A minibinder for an ArsR family transcriptional regulator

Our starting design is a helical minibinder of 65 residues that sits against a largely helical surface of its target, a DNA-binding transcriptional regulator of the ArsR family.

Target sequence: MSTDDEDDRLFKALAHRSRRRILDALKAGPRTTGMLCDLVPELDRCTVMQHLKVLEDAGVVVVERRGRERWNHLDALPIHAIHERWIGPYAAYAASMLSRLKRTSEQEAKAPRTLEQTDAAQSEGDRPNGLASRRR

Starting binder sequence: MSRREEVAEEMIKYAKEKYGMDDDDAKIFRKAMKEMSDEFFEAYASMPPKKKMAFAILVLIIYGQ

In silico complex, binder last:
């Protein structure tokens, strides 16, 4: 199987909100299928199992048997491989810019504000950086 | 339609057709496209489609959590 086919399978697996919610639940540690059903109650068990199969086929979920239980583990290695192949030289920049987007979105949900400040090598107010971005 | 809207809709069409992106994710991606810095947008807009998709997935992971 080529690297392009692996990437496409992973992109398909991650381009679904319910599957990303399952992966987010697995960040805190491995969980049984029953635990995942409790954490994503809007999905029935059959749908959760179908999503887990897609995630397992993409390699981002690895199943461990502990006695009689099936434990689902997050394996971030395929995600890291995508990061290296496609994001690479922008990694730190993209992470910083996307963290800013998430922070701004959360602020708008609570108290909408348009104030962005600069941080020109000094401490700023609550959130601003020293670089002024005055383009509109 | 602005340039950011045009780039977003082109990518959404591609992601829906090839990877099954749903309408809720499309809404998240449109918002991110409007809110990203001009510098990041210009870099993103110049990327080839698979690189654009990798960054779109990153956006959805951060915003959709």
């Amino acid at each position: 199987m080529s690297t392009d086919d692996e990437d496409d399978r992973l992109f398909k697996a991650l381009a679904h909100r319910s599957r990303r919610r399952i992966l987010d639940a697995l960040k805190a540690g491995p969980r049984t299928t029953g635990m995942l059903c409790d954490l994503v109650p809007e999905l029935d068990r059959c749908t959760v199992m179908q999503h887990l199969k897609v995630l397992e086929d993409a390699g981002v979920v690895v199943v461990e048997r502990r006695g009689r239980e099936r434990w689902n583990h997050l394996d971030a290695l395929p995600i890291h491989a995508i990061h290296e192949r496609w994001i690479g030289p922008y990694a730190a920049y993209a992470a910083s810019m996307l963290s800013r987007l998430k922070r701004t979105s959360e602020q708008e949900a609570k108290a909408p504000r348009t104030l962005e400040q600069t941080d020109a090598a000094q401490s700023e107010g609550d959130r601003p950086n020293g670089l002024a971005s005055r383009r509109r | 339609m602005s340039r950011r809207e045009e780039v977003a809709e082109e990518m959404i069409k591609y992601a829906k057709e090839k990877y099954g992106m749903d309408d809720d994710d499309a809404k998240i991606f449109r918002k991110a496209m409007k809110e990203m810095s001009d510098e990041f947008f210009e870099a993103y807009a110049s990327m080839p489609p698979k690189k654009k998709m990798a960054f779109a997935i990153l956006v959805l992971i951060i915003y959709g959590q």

From the binder's first helix, Tyr19 hydrogen-bonds to target Asp8 and rests against Phe11 and Lys12. From its second, Asp24 and Asp25 form salt bridges with target Arg17 and Arg20, respectively. Its fourth helix covers target Phe11, Leu14, Ala15, Trp86 and Tyr90, while binder Lys50 pairs with target Asp8. However plausible, all structures and binding effects here are computed, not measured.

1. Binder Lys51, early in the fourth helix, lies against target Trp86 and Tyr90. We need a binder at least as good as the start: does Lys51 to Pro clear that bar? Result: Yes, it is predicted to surpass it, and becomes the running best. Proline touches the same rings, binder Lys50 switches its salt bridge from target Asp8 to Asp7, and binder Glu39 reaches target Met97. Proline often suits a helix's first turn, so it may steady this end.

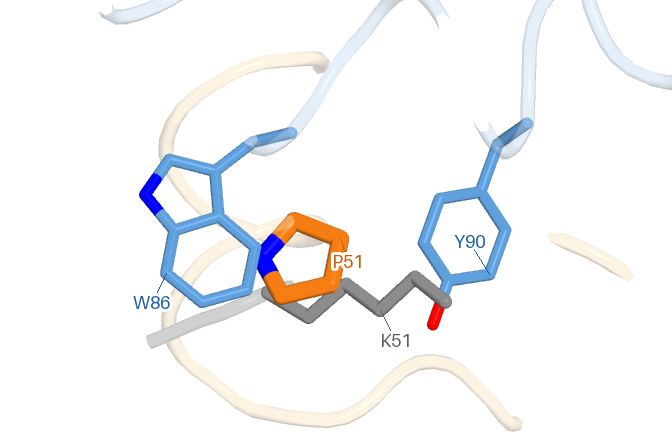
Lys51 to Pro beside target Trp86 and Tyr90, with the old side chain gray, the new one orange and target residues blue. Throughout, dashed lines are the polar contacts of just the one model drawn; the discussion ignores those that don't recur across predictions.

2. Binder Ile57, midway along the fourth helix, touches target Phe11 and Leu14. What is the net effect of Ile57 to Pro? Result: A large predicted loss of binding. The variant cannot be placed reliably on the target, so its contacts are unknown. Proline lacks the backbone hydrogen needed in mid-helix and probably distorts this segment.

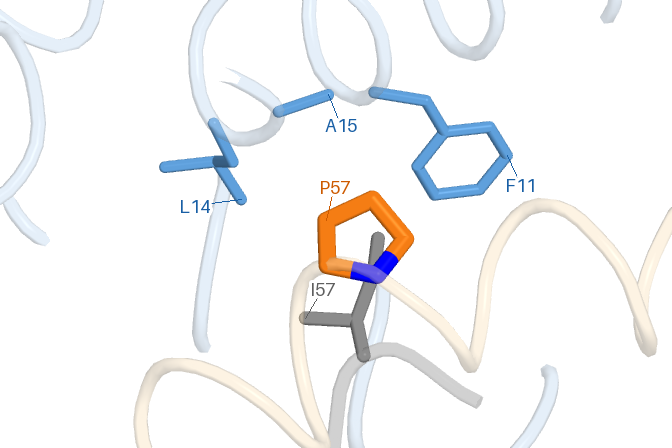
Ile57 to Pro, with target Phe11, Leu14 and Ala15.

3. Binder Pro51 rests against target Trp86 and Tyr90. Might the Pro51 to Leu variant bind more poorly? Result: Yes, far poorer binding is expected. Leucine meets both rings, but binder Lys50 returns from target Asp7 to Asp8, and binder Glu39 leaves target Met97. Since lysine, proline and leucine all reach the rings, proline's advantage may lie in its compact, rigid shape.

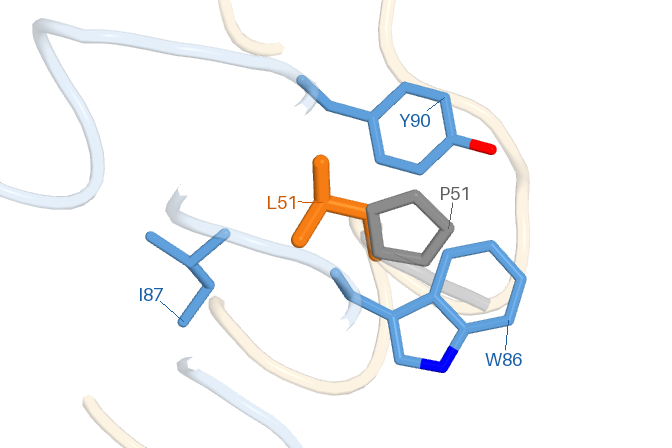
Pro51 to Leu, with target Trp86, Ile87 and Tyr90.

4. Binder Ser37, in a loop, just grazes target Met97 and Leu101. Does Ser37 to Trp cost us anything? Result: Yes, a great deal of predicted binding is lost. Tryptophan leans on target Arg100, while binder Glu39 and Phe40 lose touch with target Met97 and Ala94, respectively. The bulky ring may push its neighbours off the surface.

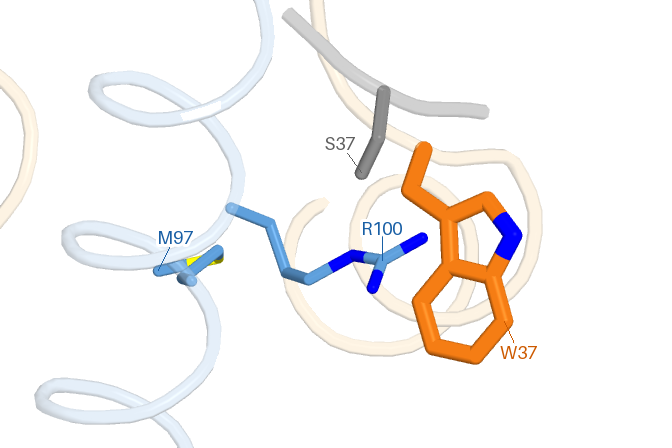
Ser37 to Trp, with target Met97 and Arg100.

5. Binder Ala43, in the third helix, contacts target Tyr93. Is the Ala43 to Glu variant better, worse or the same as the running best? Result: Better, by prediction, and Glu43 is carried forward with Pro51. Glutamate reaches target Tyr90 as well as Tyr93, while binder Ala54 meets target Trp86, binder Leu58 meets target Ile87, and binder Lys50 regains target Asp8. The longer side chain probably helps seat the binder along these rings.

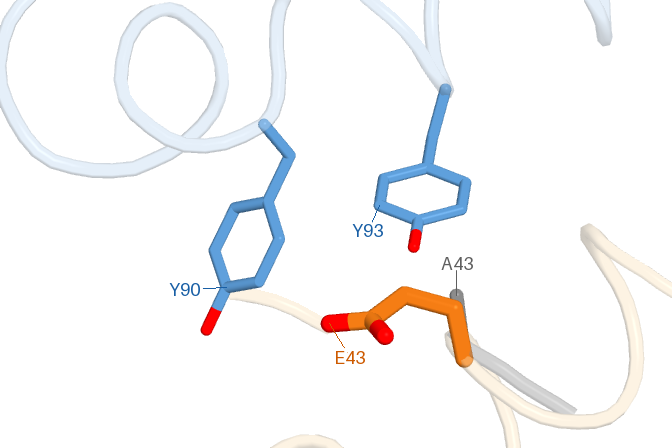
Ala43 to Glu near target Tyr90 and Tyr93, with the old binder laid onto the new pose.

6. With Glu43 in place, binder Pro51 still touches target Trp86 and Tyr90. Does Pro51 to Leu at least equal the running best in this setting? Result: No, its predicted binding falls far short. Leucine keeps both ring contacts, but binder Lys50 again loses its salt bridge to target Asp7. The repetition suggests that proline helps position its neighbour.

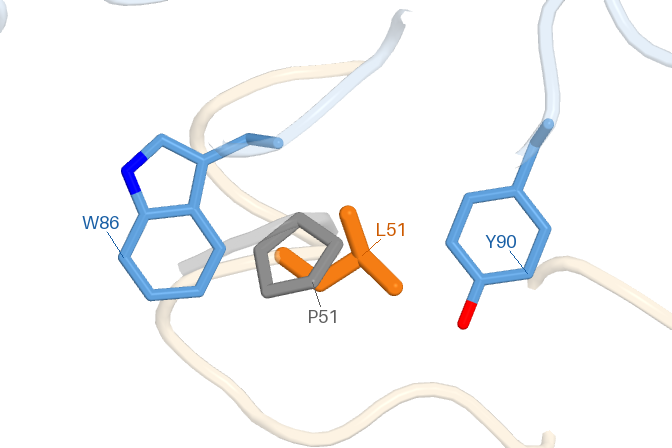
Pro51 to Leu, with target Trp86 and Tyr90.

7. Binder Asp25, in the second helix, forms a salt bridge with target Arg20. What does Asp25 to Ser do to binding overall? Result: It brings a predicted net gain, and Ser25 joins the running best. Serine hydrogen-bonds to target Arg20 and the backbone of Ala15 and Arg17. Binder Asp22 also settles against target His16 and bonds to the Arg17 backbone. A small hydroxyl side chain seems to permit a closer fit, worth more than the charge pair.

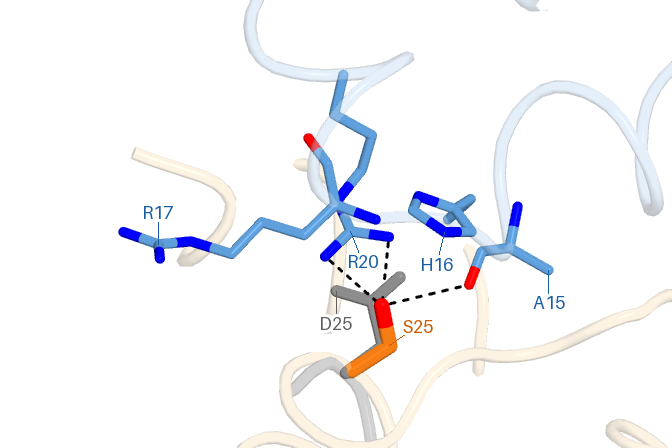
Asp25 to Ser near target Ala15, His16, Arg17 and Arg20, with the old binder laid onto the new pose.

8. Binder Ala32, in the second helix, has no lasting contact with the target. Should we expect Ala32 to Tyr to weaken binding? Result: No, predicted binding is similar, and Ala32 stays. Tyrosine reaches target Met97 and Leu101, and binder Phe55 also meets Met97. The contacts do not explain why this brings no benefit.

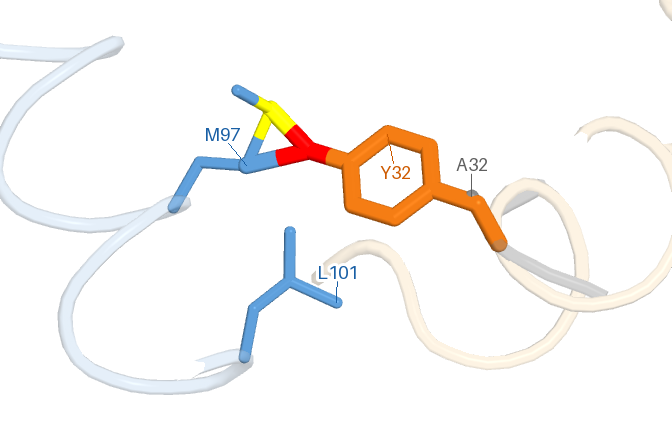
Ala32 to Tyr near target Met97 and Leu101, with the old binder laid onto the new pose.

9. Binder Lys18, in the first helix, only brushes target Asp8. Is there a price for Lys18 to Arg? Result: No, modelled binding holds, though the substitution is not kept. Arginine forms a salt bridge with target Asp8, while binder Lys50 sits less closely against target Asp7. Target Asp8 already has partners, so another may add little.

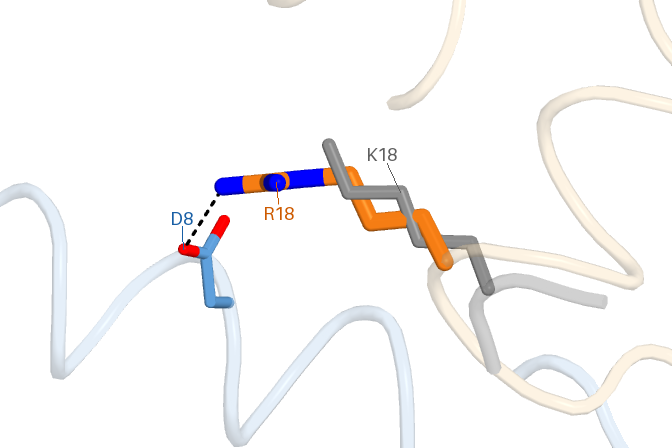
Lys18 to Arg, with target Asp8.

10. Binder Ile57 now lies against target Leu14 and Ala15. Is Ile57 to Met better, worse or the same? Result: About the same in computed binding, so Ile57 remains. Methionine adds target Phe11 to those contacts, but binder Phe55 leaves target Tyr90, and binder Lys18 replaces Lys50 in pairing with target Asp8. Either hydrophobic side chain apparently serves, since both, unlike proline, fit within a helix.

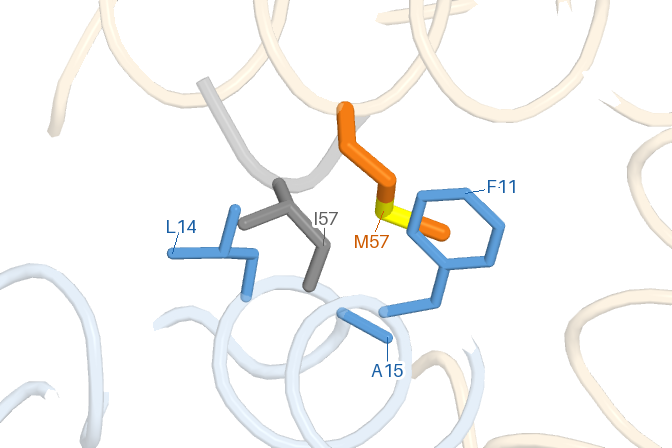
Ile57 to Met, with target Phe11, Leu14 and Ala15.

11. Binder Glu35, in the second helix, has no regular partner on the target. Does Glu35 to Met measure up to the running best? Result: Yes, it is predicted to match it, without replacing it. Methionine finds no partner either, which probably explains why the charge is dispensable.

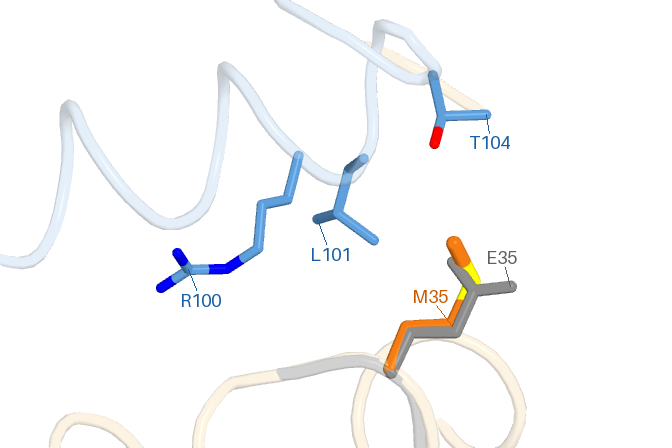
Glu35 to Met near target Arg100, Leu101 and Thr104, with the old binder laid onto the new pose.

12. Binder Leu60, in the fourth helix, rests against target Arg20 and hydrogen-bonds to it through the binder backbone. What is the net effect of Leu60 to Glu? Result: Essentially none is predicted, and Leu60 stays. Glutamate forms a salt bridge with target Arg20, but binder Lys50, Ala54 and Ile57 lose their links to target Asp8, Trp86 and Ala15, respectively. The gain and losses may cancel.

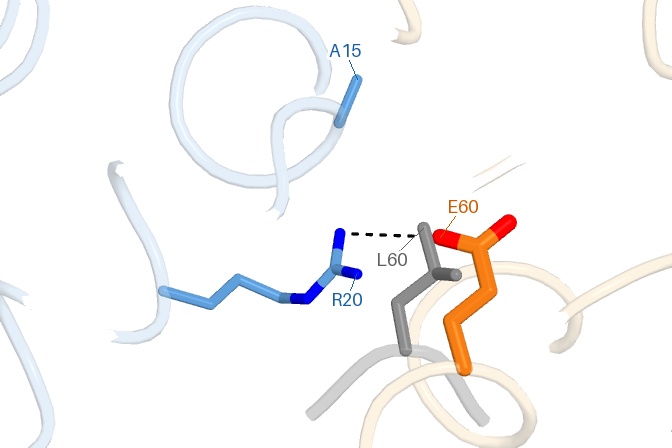
Leu60 to Glu near target Ala15 and Arg20, with the old binder laid onto the new pose.

13. Binder Tyr63, late in the fourth helix, does not consistently touch the target. Might Tyr63 to Phe bind more poorly? Result: No, similar binding is expected, and the running best stands. Phenylalanine is equally unengaged, so the hydroxyl appears unimportant to the interface.

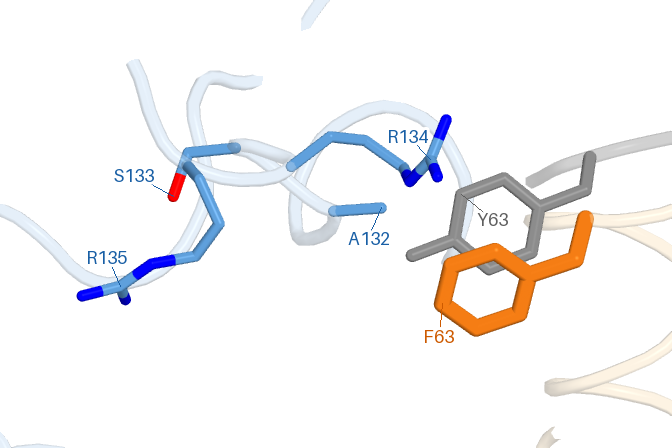
Tyr63 to Phe, with target Ala132, Ser133, Arg134 and Arg135.

14. Binder Lys31, in the second helix, has no settled hold on the target. Does Lys31 to Phe cost us any binding? Result: No cost is predicted, but no gain either, so Lys31 remains. The ring finds no stable resting place on the target, and hydrophobic surface presumably helps only when it is buried.

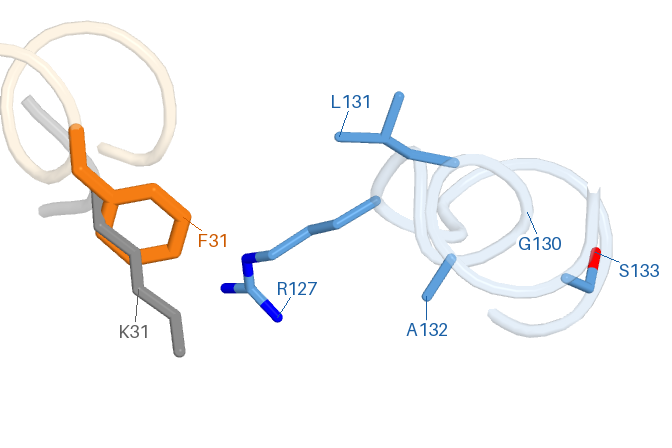
Lys31 to Phe, with target Arg127, Gly130, Leu131, Ala132 and Ser133.

15. Binder Glu5 lies in the first helix, away from the interface. How does Glu5 to Gly compare with the running best? Result: Predicted binding is about the same, and Glu5 is retained. Glycine also stays clear of the target, while binder Glu35 comes near the similarly charged target Glu108. Glycine can loosen a helix, but this site is probably too remote to matter.

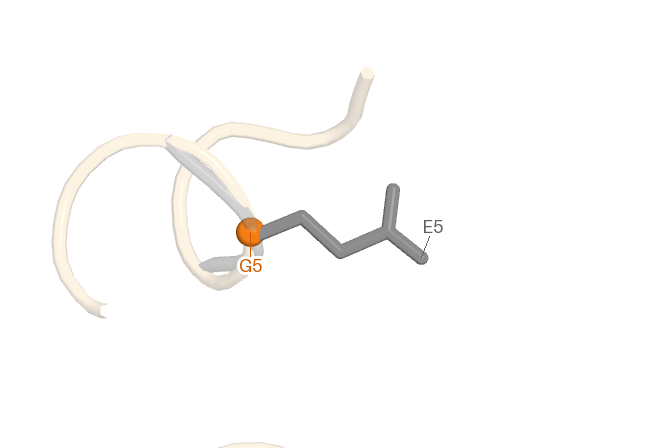
Glu5 to Gly, with the old binder laid onto the new pose and no target residue near enough to draw.

16. Consider again binder Tyr63, which lacks a persistent target partner. Is the Tyr63 to Glu variant at least as good as the running best? Result: Yes, the two are computed to be about level, and Tyr63 stays. Glutamate gains no lasting contact, and binder Lys50 loses its salt bridge to target Asp7. That bridge alone is therefore unlikely to explain the results at binder position 51.

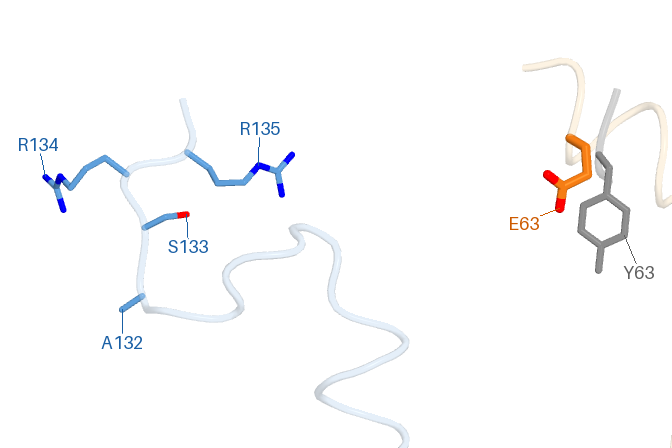
Tyr63 to Glu, with target Ala132, Ser133, Arg134 and Arg135.

17. Binder Asp22, in the loop between the first two helices, touches target His16 and hydrogen-bonds to the Arg17 backbone. What is the net effect of Asp22 to Ser? Result: A large loss in predicted binding. No trustworthy arrangement of the complex emerges, so any explanation is tentative. Serine is shorter and uncharged, and may fail to hold the target backbone.

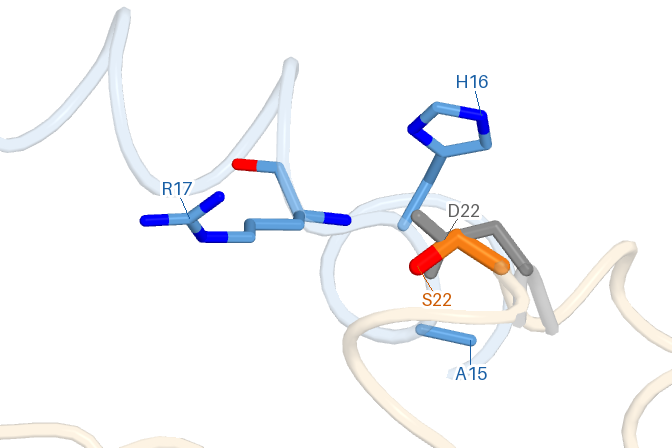
Asp22 to Ser near target Ala15, His16 and Arg17, with the variant laid onto the earlier design's pose.

18. The running best still has Asp22 against target His16 and the Arg17 backbone. Might Asp22 to Asn weaken binding? Result: Yes, poorer binding is expected, and Asp22 is kept. Asparagine preserves both contacts and adds a hydrogen bond between its backbone and that of target Ala15, though binder Ile57 loses touch with Ala15. The loss is milder than with serine, suggesting that aspartate's shape and charge both contribute.

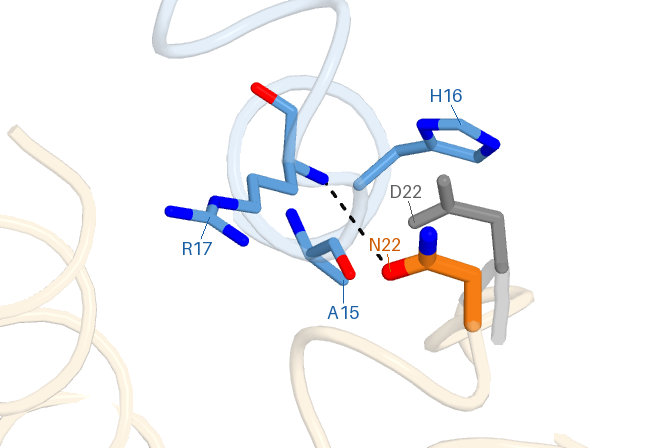
Asp22 to Asn, with target Ala15, His16 and Arg17.

The best design overall carries Lys51 to Pro, Ala43 to Glu and Asp25 to Ser. It is predicted to bind far better than the start, and its interface is modelled with confidence.

Final binder sequence: MSRREEVAEEMIKYAKEKYGMDDDSAKIFRKAMKEMSDEFFEEYASMPPKPKMAFAILVLIIYGQ

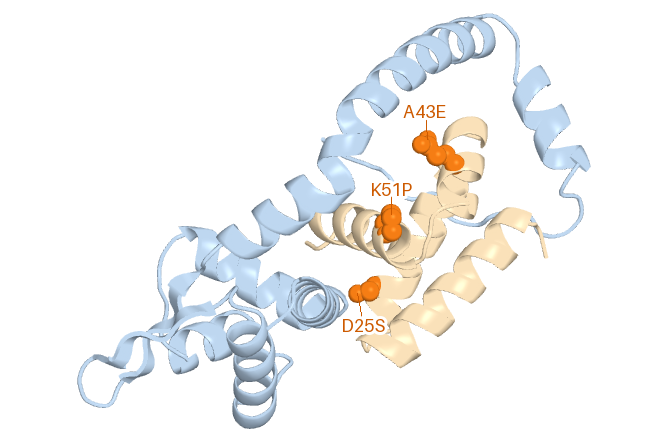
The final complex, with the target pale blue, the binder pale orange and side chains that differ from the start as orange spheres.

What, then, does this target want? The predictions favor an unbroken fourth helix, with binder Met53, Ala54, Phe55, Ile57 and Leu58 covering the hydrophobic surface of target Phe11, Leu14, Ala15, Trp86, Ile87 and Tyr90. They prefer proline at binder position 51, accept isoleucine or methionine at 57, and favor glutamate over alanine at 43, beside target Tyr93.

Along the target stretch from Ala15 to Arg20, they favor aspartate at binder position 22 and a small, hydrogen-bonding serine at 25. Binder Asp24 pairs with target Arg17, binder Tyr19 bonds to target Asp8, and binder Lys50 meets target Asp4, Asp7 and Asp8, although no variant tests these positions directly.

The predictions argue against proline at binder position 57, leucine at 51, bulky tryptophan at 37, and serine or asparagine at 22. They offer little reward for new salt bridges from binder positions 18 and 60, or for the substitutions tried outside the main interface at 5, 31, 32, 35 and 63.